# Nanobody variants against an Oxalobacteraceae ferredoxin

Our target is ferredoxin from Oxalobacteraceae: MQATQLRDRFNQVEQCIDNAAQMCEMSSDVPDRLRTCLTELEQESDHAIQAAEQGQAQEQIRQCVSKLEKIGDRAMQACSQSDYIDVQLQNAVRQARKAISSLKQQLH

Our starting nanobody, numbered sequentially, is: QLQLVESGGGLVQAGGSMRLSCAASRNIPLFNPGWHRQAPGKQRELVAKIRPKYIFYADSVKGRFTISRDNTKNTVYLQMNSLKVEDTAVYYCAAREYSFSPTYWGQGTQVTVSS

Here is the predicted structure of the unmutated complex.
Amino acid sequence: MQATQLRDRFNQVEQCIDNAAQMCEMSSDVPDRLRTCLTELEQESDHAIQAAEQGQAQEQIRQCVSKLEKIGDRAMQACSQSDYIDVQLQNAVRQARKAISSLKQQLH
Amino acid sequence: QLQLVESGGGLVQAGGSMRLSCAASRNIPLFNPGWHRQAPGKQRELVAKIRPKYIFYADSVKGRFTISRDNTKNTVYLQMNSLKVEDTAVYYCAAREYSFSPTYWGQGTQVTVSS
């Protein structure tokens, strides 16, 4: 993947995560499991961006994306195990997970 | 349009301290405000960012820099302690109005750390 494409994909992933986190903060009835996952997504997203800015090797970038994928899976599971979560928040989590999956696919 | 204005930069001796300020032109909560820096001949890098429940610091500044905000003044601060020559850069404030808005950047303030 070209450097400009990688940067664009990371920007998409970060924006999706930020949107979900903002919706989570604006919601009053969110399971702790989901709140924790969104915080972890934010943290790993920032670490991944730092790794990219430092020019770390592709394998280290793939490891960051794999961590994001695992956290995104847990967030999706938390959504599916609760029936009271606002649909817009659920959609935002789904979009973040989709963006992570798309980026992972492009790193092969 | 949101405008961000940095202040507080200048010359400081290695080991010294400096505080940067970033004032927003509108009285609105900033979304994920942060500080970036660009040293001569290098790429711009994220230094610190405030998220709703998490503050990020680059490894190179952890334990030395502290980011904070005052929502009543729409101002973001960067307290820089134990400064090193390697911290010499133009420092930029960045923030958004909401999660999908464009990122707004200040004009930058020069920080020079002399040995």

Every structure and binding effect here is computed rather than measured.

## The CDR2 and CDR3 loops

We begin by changing the binder's arginine 51 to glutamine, tyrosine 98 to leucine and serine 99 to tyrosine. Set against the start, our first baseline, predicted affinity comes out far behind, with no reliable bound structure. Arg51, in CDR2, forms salt bridges with the target's Glu14, Asp18, Glu42 and Asp46, which neutral glutamine cannot do, though the CDR3 mutations may share the blame.

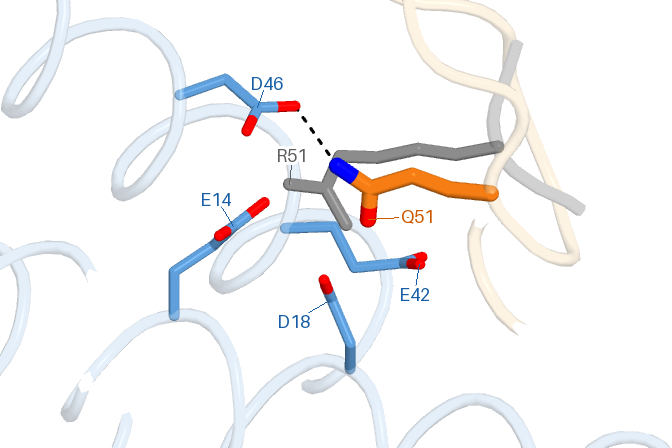
Arginine 51 to glutamine, with the old side chain gray, the new one orange, and target Glu14, Asp18, Glu42 and Asp46 blue. Each close-up shows one of several predicted models, with close polar atoms joined by dashes; some don't hold up in repeat predictions, and the text doesn't count them.

With phenylalanine 100 to isoleucine, in CDR3, modelled binding is improved. The ring lies against target Gln15 and Asn19, while isoleucine keeps only Asn19. But binder Ser99 now nestles against target Gln22, and framework Arg44 gains a backbone hydrogen bond to target Arg7, so perhaps the smaller side chain lets the binder settle. This becomes the baseline.

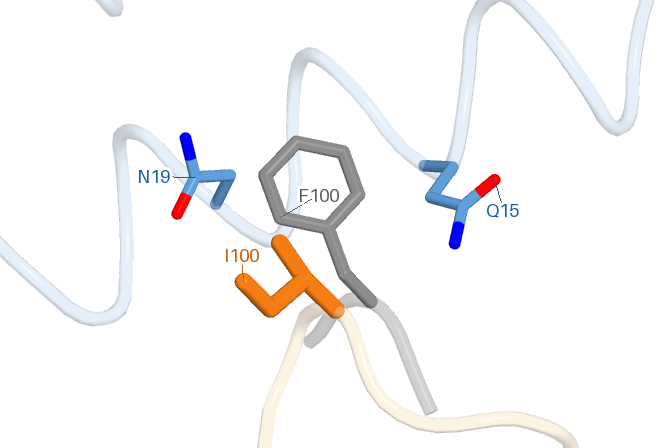
Phenylalanine 100 to isoleucine, beside target Gln15 and Asn19.

Now take alanine 58 to leucine, in CDR2. This variant is predicted to bind more weakly than the baseline. Alanine only grazes target Gln50, whereas leucine presses against it. That may displace its surroundings, since binder Gln43, Arg44 and Asp59 lose hydrogen bonds to target Glu53, Arg7 and Gln50, respectively.

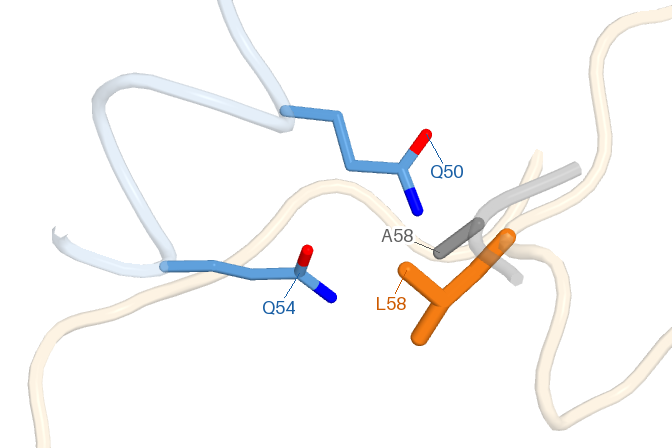
Alanine 58 to leucine, with target Gln50 and Gln54.

## Around the target's Asp18

Once phenylalanine 31 to aspartate, arginine 96 to alanine and tyrosine 98 to histidine are in the sequence, expected affinity is far lower, and the binder cannot be placed with confidence. We have removed Arg96's salt bridge to target Asp18 and put a negative charge where Phe31 covers that same acid. Either could hurt, but this variant cannot separate the effects.

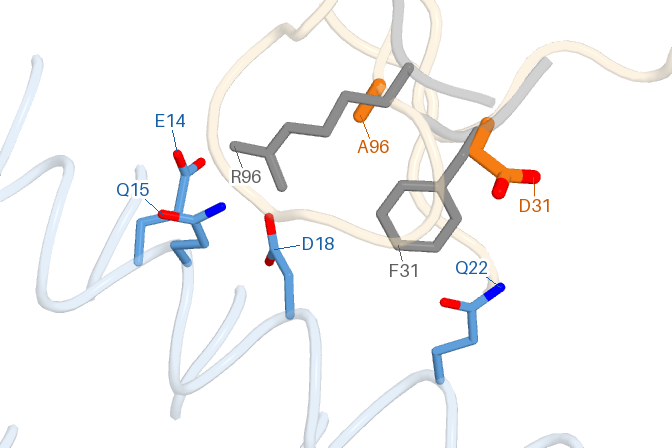
Arginine 96 to alanine and phenylalanine 31 to aspartate, laid onto the earlier pose by target Glu14, Gln15, Asp18 and Gln22.

Next comes phenylalanine 31 to serine alone, and computed binding worsens greatly. No convincing complex emerges. This CDR1 ring rests on target Asp18 and Gln22, and serine is probably too small to replace that surface. So the position matters even without an added charge.

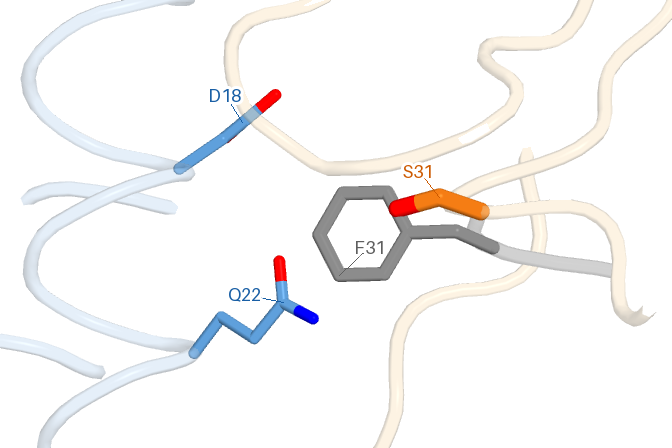
Phenylalanine 31 to serine, near target Asp18 and Gln22.

If we introduce arginine 51 to tyrosine, the predicted verdict is severe impairment, again without a dependable structure. This time Arg51 is tested on its own. Tyrosine offers bulk and a hydroxyl, but the target's acidic cluster appears to need a positive charge.

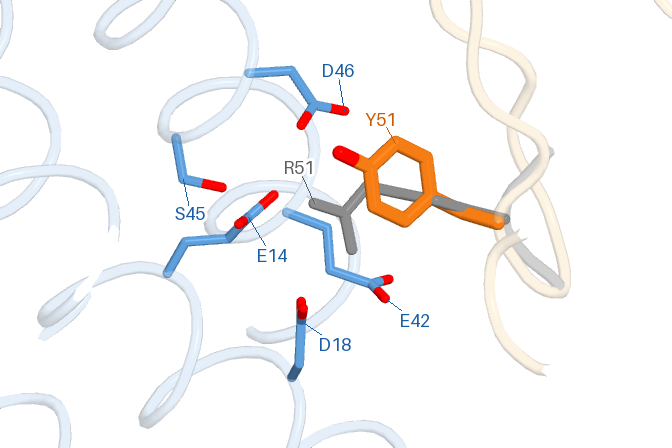
Arginine 51 to tyrosine, overlaid on the earlier pose with target Glu14, Asp18, Glu42, Ser45 and Asp46.

## Beside the target's Gln50

For alanine 58 to asparagine, predicted affinity comes out ahead of the baseline. Both side chains merely brush target Gln50, and although binder Arg51 gains packing against target Asp46, the local contacts do not explain the gain. We carry Asn58 forward with Ile100.

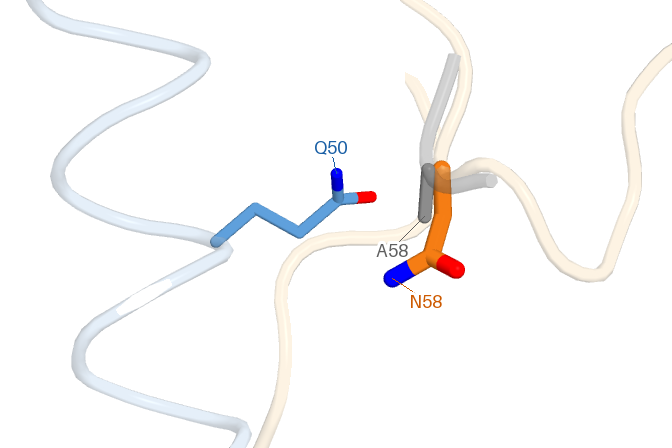
Alanine 58 to asparagine, next to target Gln50.

Under phenylalanine 56 to tyrosine, modelled binding is badly impaired. This CDR2 phenylalanine lies across target Asp46, His47 and Gln50. Tyrosine hydrogen bonds to Gln50 but packs only against Asp46, and binder Asp59 loses its own hydrogen bonds to Gln50. The added hydroxyl seems to disrupt more than it supplies.

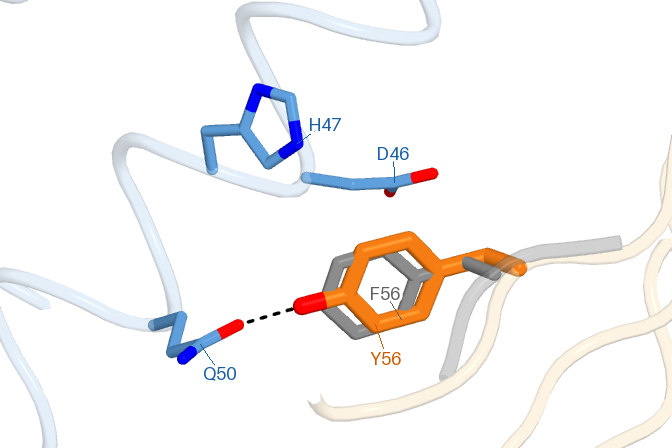
Phenylalanine 56 to tyrosine, with target Asp46, His47 and Gln50.

Consider asparagine 58 to tryptophan. This variant is expected to bind far more weakly than the baseline. The indole reaches target Gln50 and Gln54, yet binder Gln43, Arg44 and Asp59 lose hydrogen bonds to the target, much as with leucine. A bulky hydrophobic group here apparently gains contact at their expense.

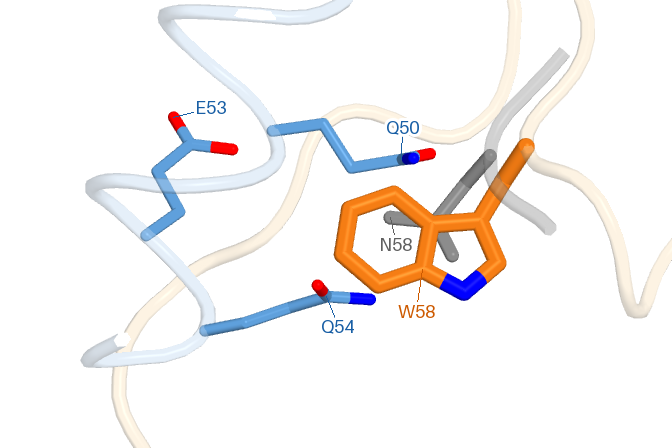
Asparagine 58 to tryptophan, near target Gln50, Glu53 and Gln54.

## The loops facing target Asn19 and Glu42

With tyrosine 54 to glutamine, serine 99 to histidine and isoleucine 100 to leucine in place, computed affinity is much lower, and the binding mode is uncertain. In the baseline, binder Tyr54 leans on target Glu42 and Gln43, while Ser99 fits against target Asp18, Asn19 and Gln22. Losing the ring or crowding the serine's site could be responsible.

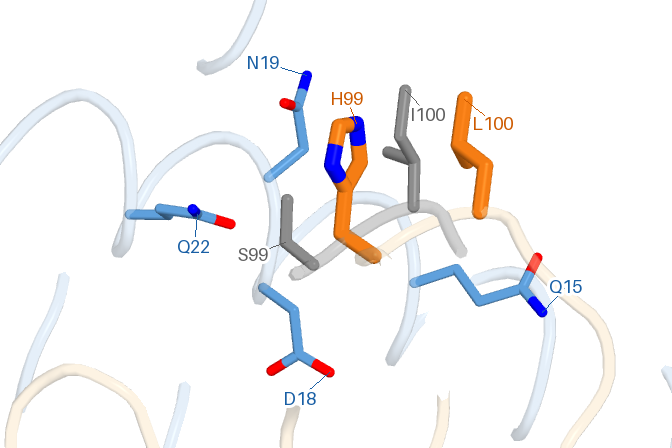
Serine 99 to histidine and isoleucine 100 to leucine, with target Gln15, Asp18, Asn19 and Gln22.

We turn to asparagine 32 to phenylalanine, tyrosine 54 to proline and serine 99 to aspartate: predicted binding worsens sharply. Binder Asn32 hardly reaches target Asp18, and without a trustworthy structure we cannot place its replacement. Proline may distort CDR2, and the new aspartate may repel Asp18.

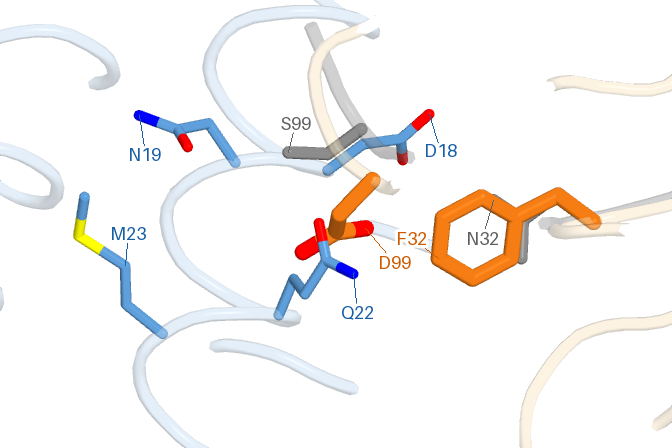
Serine 99 to aspartate and asparagine 32 to phenylalanine, laid onto the earlier pose by target Asp18, Asn19, Gln22 and Met23.

If we combine tyrosine 54 to tryptophan, phenylalanine 56 to tyrosine and tyrosine 98 to leucine, the computed verdict is a large loss, with no clear docking arrangement. Binder Tyr98 only skims target Gln22, while the other two positions are well engaged. Tyr56 is damaging alone, so we learn little about its companions.

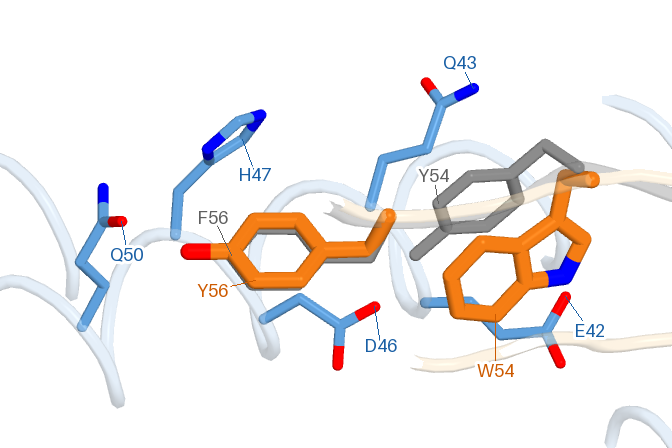
Tyrosine 54 to tryptophan and phenylalanine 56 to tyrosine, overlaid on the earlier pose with target Glu42, Gln43, Asp46, His47 and Gln50.

For phenylalanine 56 to asparagine, asparagine 58 to threonine and serine 99 to arginine, predicted affinity falls far behind the baseline, and no credible complex forms. The Phe56 ring is gone, and arginine, though complementary to target Asp18 in charge, may not fit where serine does.

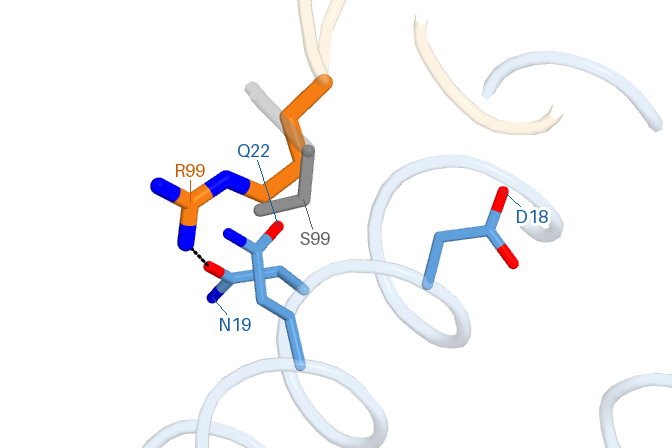
Serine 99 to arginine, beside target Asp18, Asn19 and Gln22.

## The acidic cluster and its flanks

Under arginine 51 to lysine, modelled binding is impaired. Lysine keeps the salt bridges to target Glu14, Asp18 and Asp46, but trades the one to Glu42 for a hydrogen bond to that residue's backbone. The loss is milder than with tyrosine, suggesting that charge does part of the job and arginine's broad guanidinium group adds more.

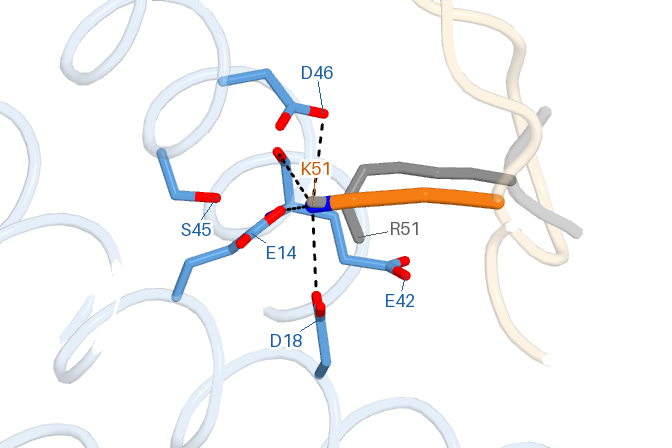
Arginine 51 to lysine, among target Glu14, Asp18, Glu42, Ser45 and Asp46.

Now we evaluate tyrosine 54 to phenylalanine, tyrosine 98 to phenylalanine and serine 99 to alanine. This variant is predicted to bind more strongly, and becomes the baseline. Each mutation removes a hydroxyl. Phe54 gives up hydrogen bonds to target Glu42, Gln43 and Asp46 but extends its packing to Thr39. Phe98 still just brushes target Gln22. Ala99 loses side-chain hydrogen bonds to target Asn19 and Gln22, keeping its packing and its backbone bond to Gln22. The hydroxyls seem dispensable together, though no single mutation can take the credit.

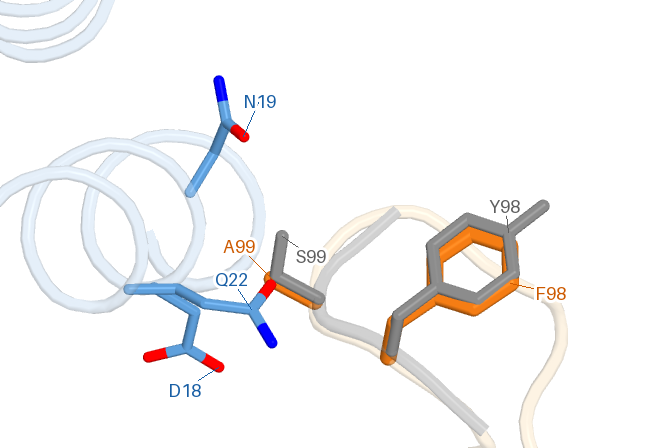
Serine 99 to alanine and tyrosine 98 to phenylalanine, with target Asp18, Asn19 and Gln22.

Once we add phenylalanine 54 to leucine, phenylalanine 98 to tyrosine and isoleucine 100 to leucine, expected affinity is far lower. Leu54 still meets target Thr39, Glu42 and Gln43, and Leu100 adds target Gln15, but Tyr98 makes no lasting contact. Framework Gln43 and Glu45 also let go of target Glu53. The binder may have shifted, though the contacts do not fully explain so large a drop.

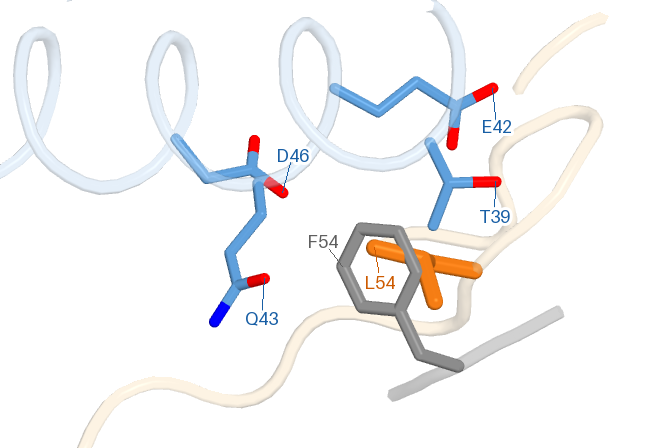
Phenylalanine 54 to leucine, near target Thr39, Glu42, Gln43 and Asp46.

## The whole interface

The best design overall carries Phe54, Asn58, Phe98, Ala99 and Ile100, and is predicted to bind far better than the start, with a confidently modelled interface.

Its sequence is: QLQLVESGGGLVQAGGSMRLSCAASRNIPLFNPGWHRQAPGKQRELVAKIRPKFIFYNDSVKGRFTISRDNTKNTVYLQMNSLKVEDTAVYYCAAREFAISPTYWGQGTQVTVSS

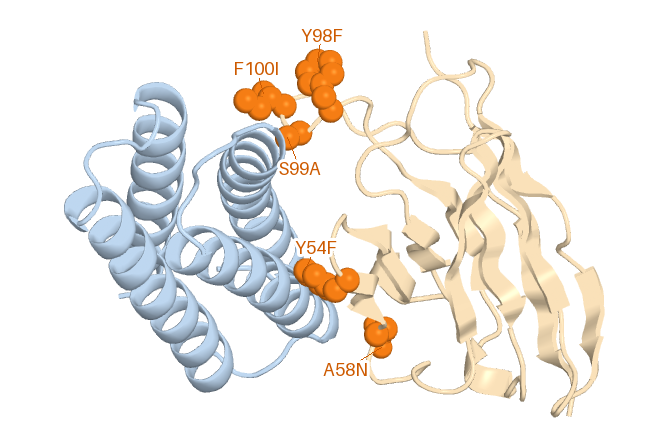
The final complex, with the target pale blue, the binder pale orange, and side chains that differ from the start as orange spheres.

So what does this target want? The predictions favor positive charge against its acidic helices, above all arginine at binder position 51, where even lysine falls short. Binder Lys49, Lys53 and Arg96 add salt bridges, although none is tested alone.

Around those charges, they favor phenylalanine at 31 and 56, isoleucine over phenylalanine at 100, and, as a set, Phe54, Phe98 and a small alanine at 99. At 58 they favor polar asparagine, which leaves the framework's hydrogen bonds to target Arg7, Gln50 and Glu53 intact.

They argue against a small polar residue at 31, a neutral one at 51, a hydroxyl on the ring at 56, and hydrophobic bulk at 58. Larger residues at 99 also look risky, though we only see them alongside other mutations. Whenever a side chain gains a contact, check what the rest of the interface gives up.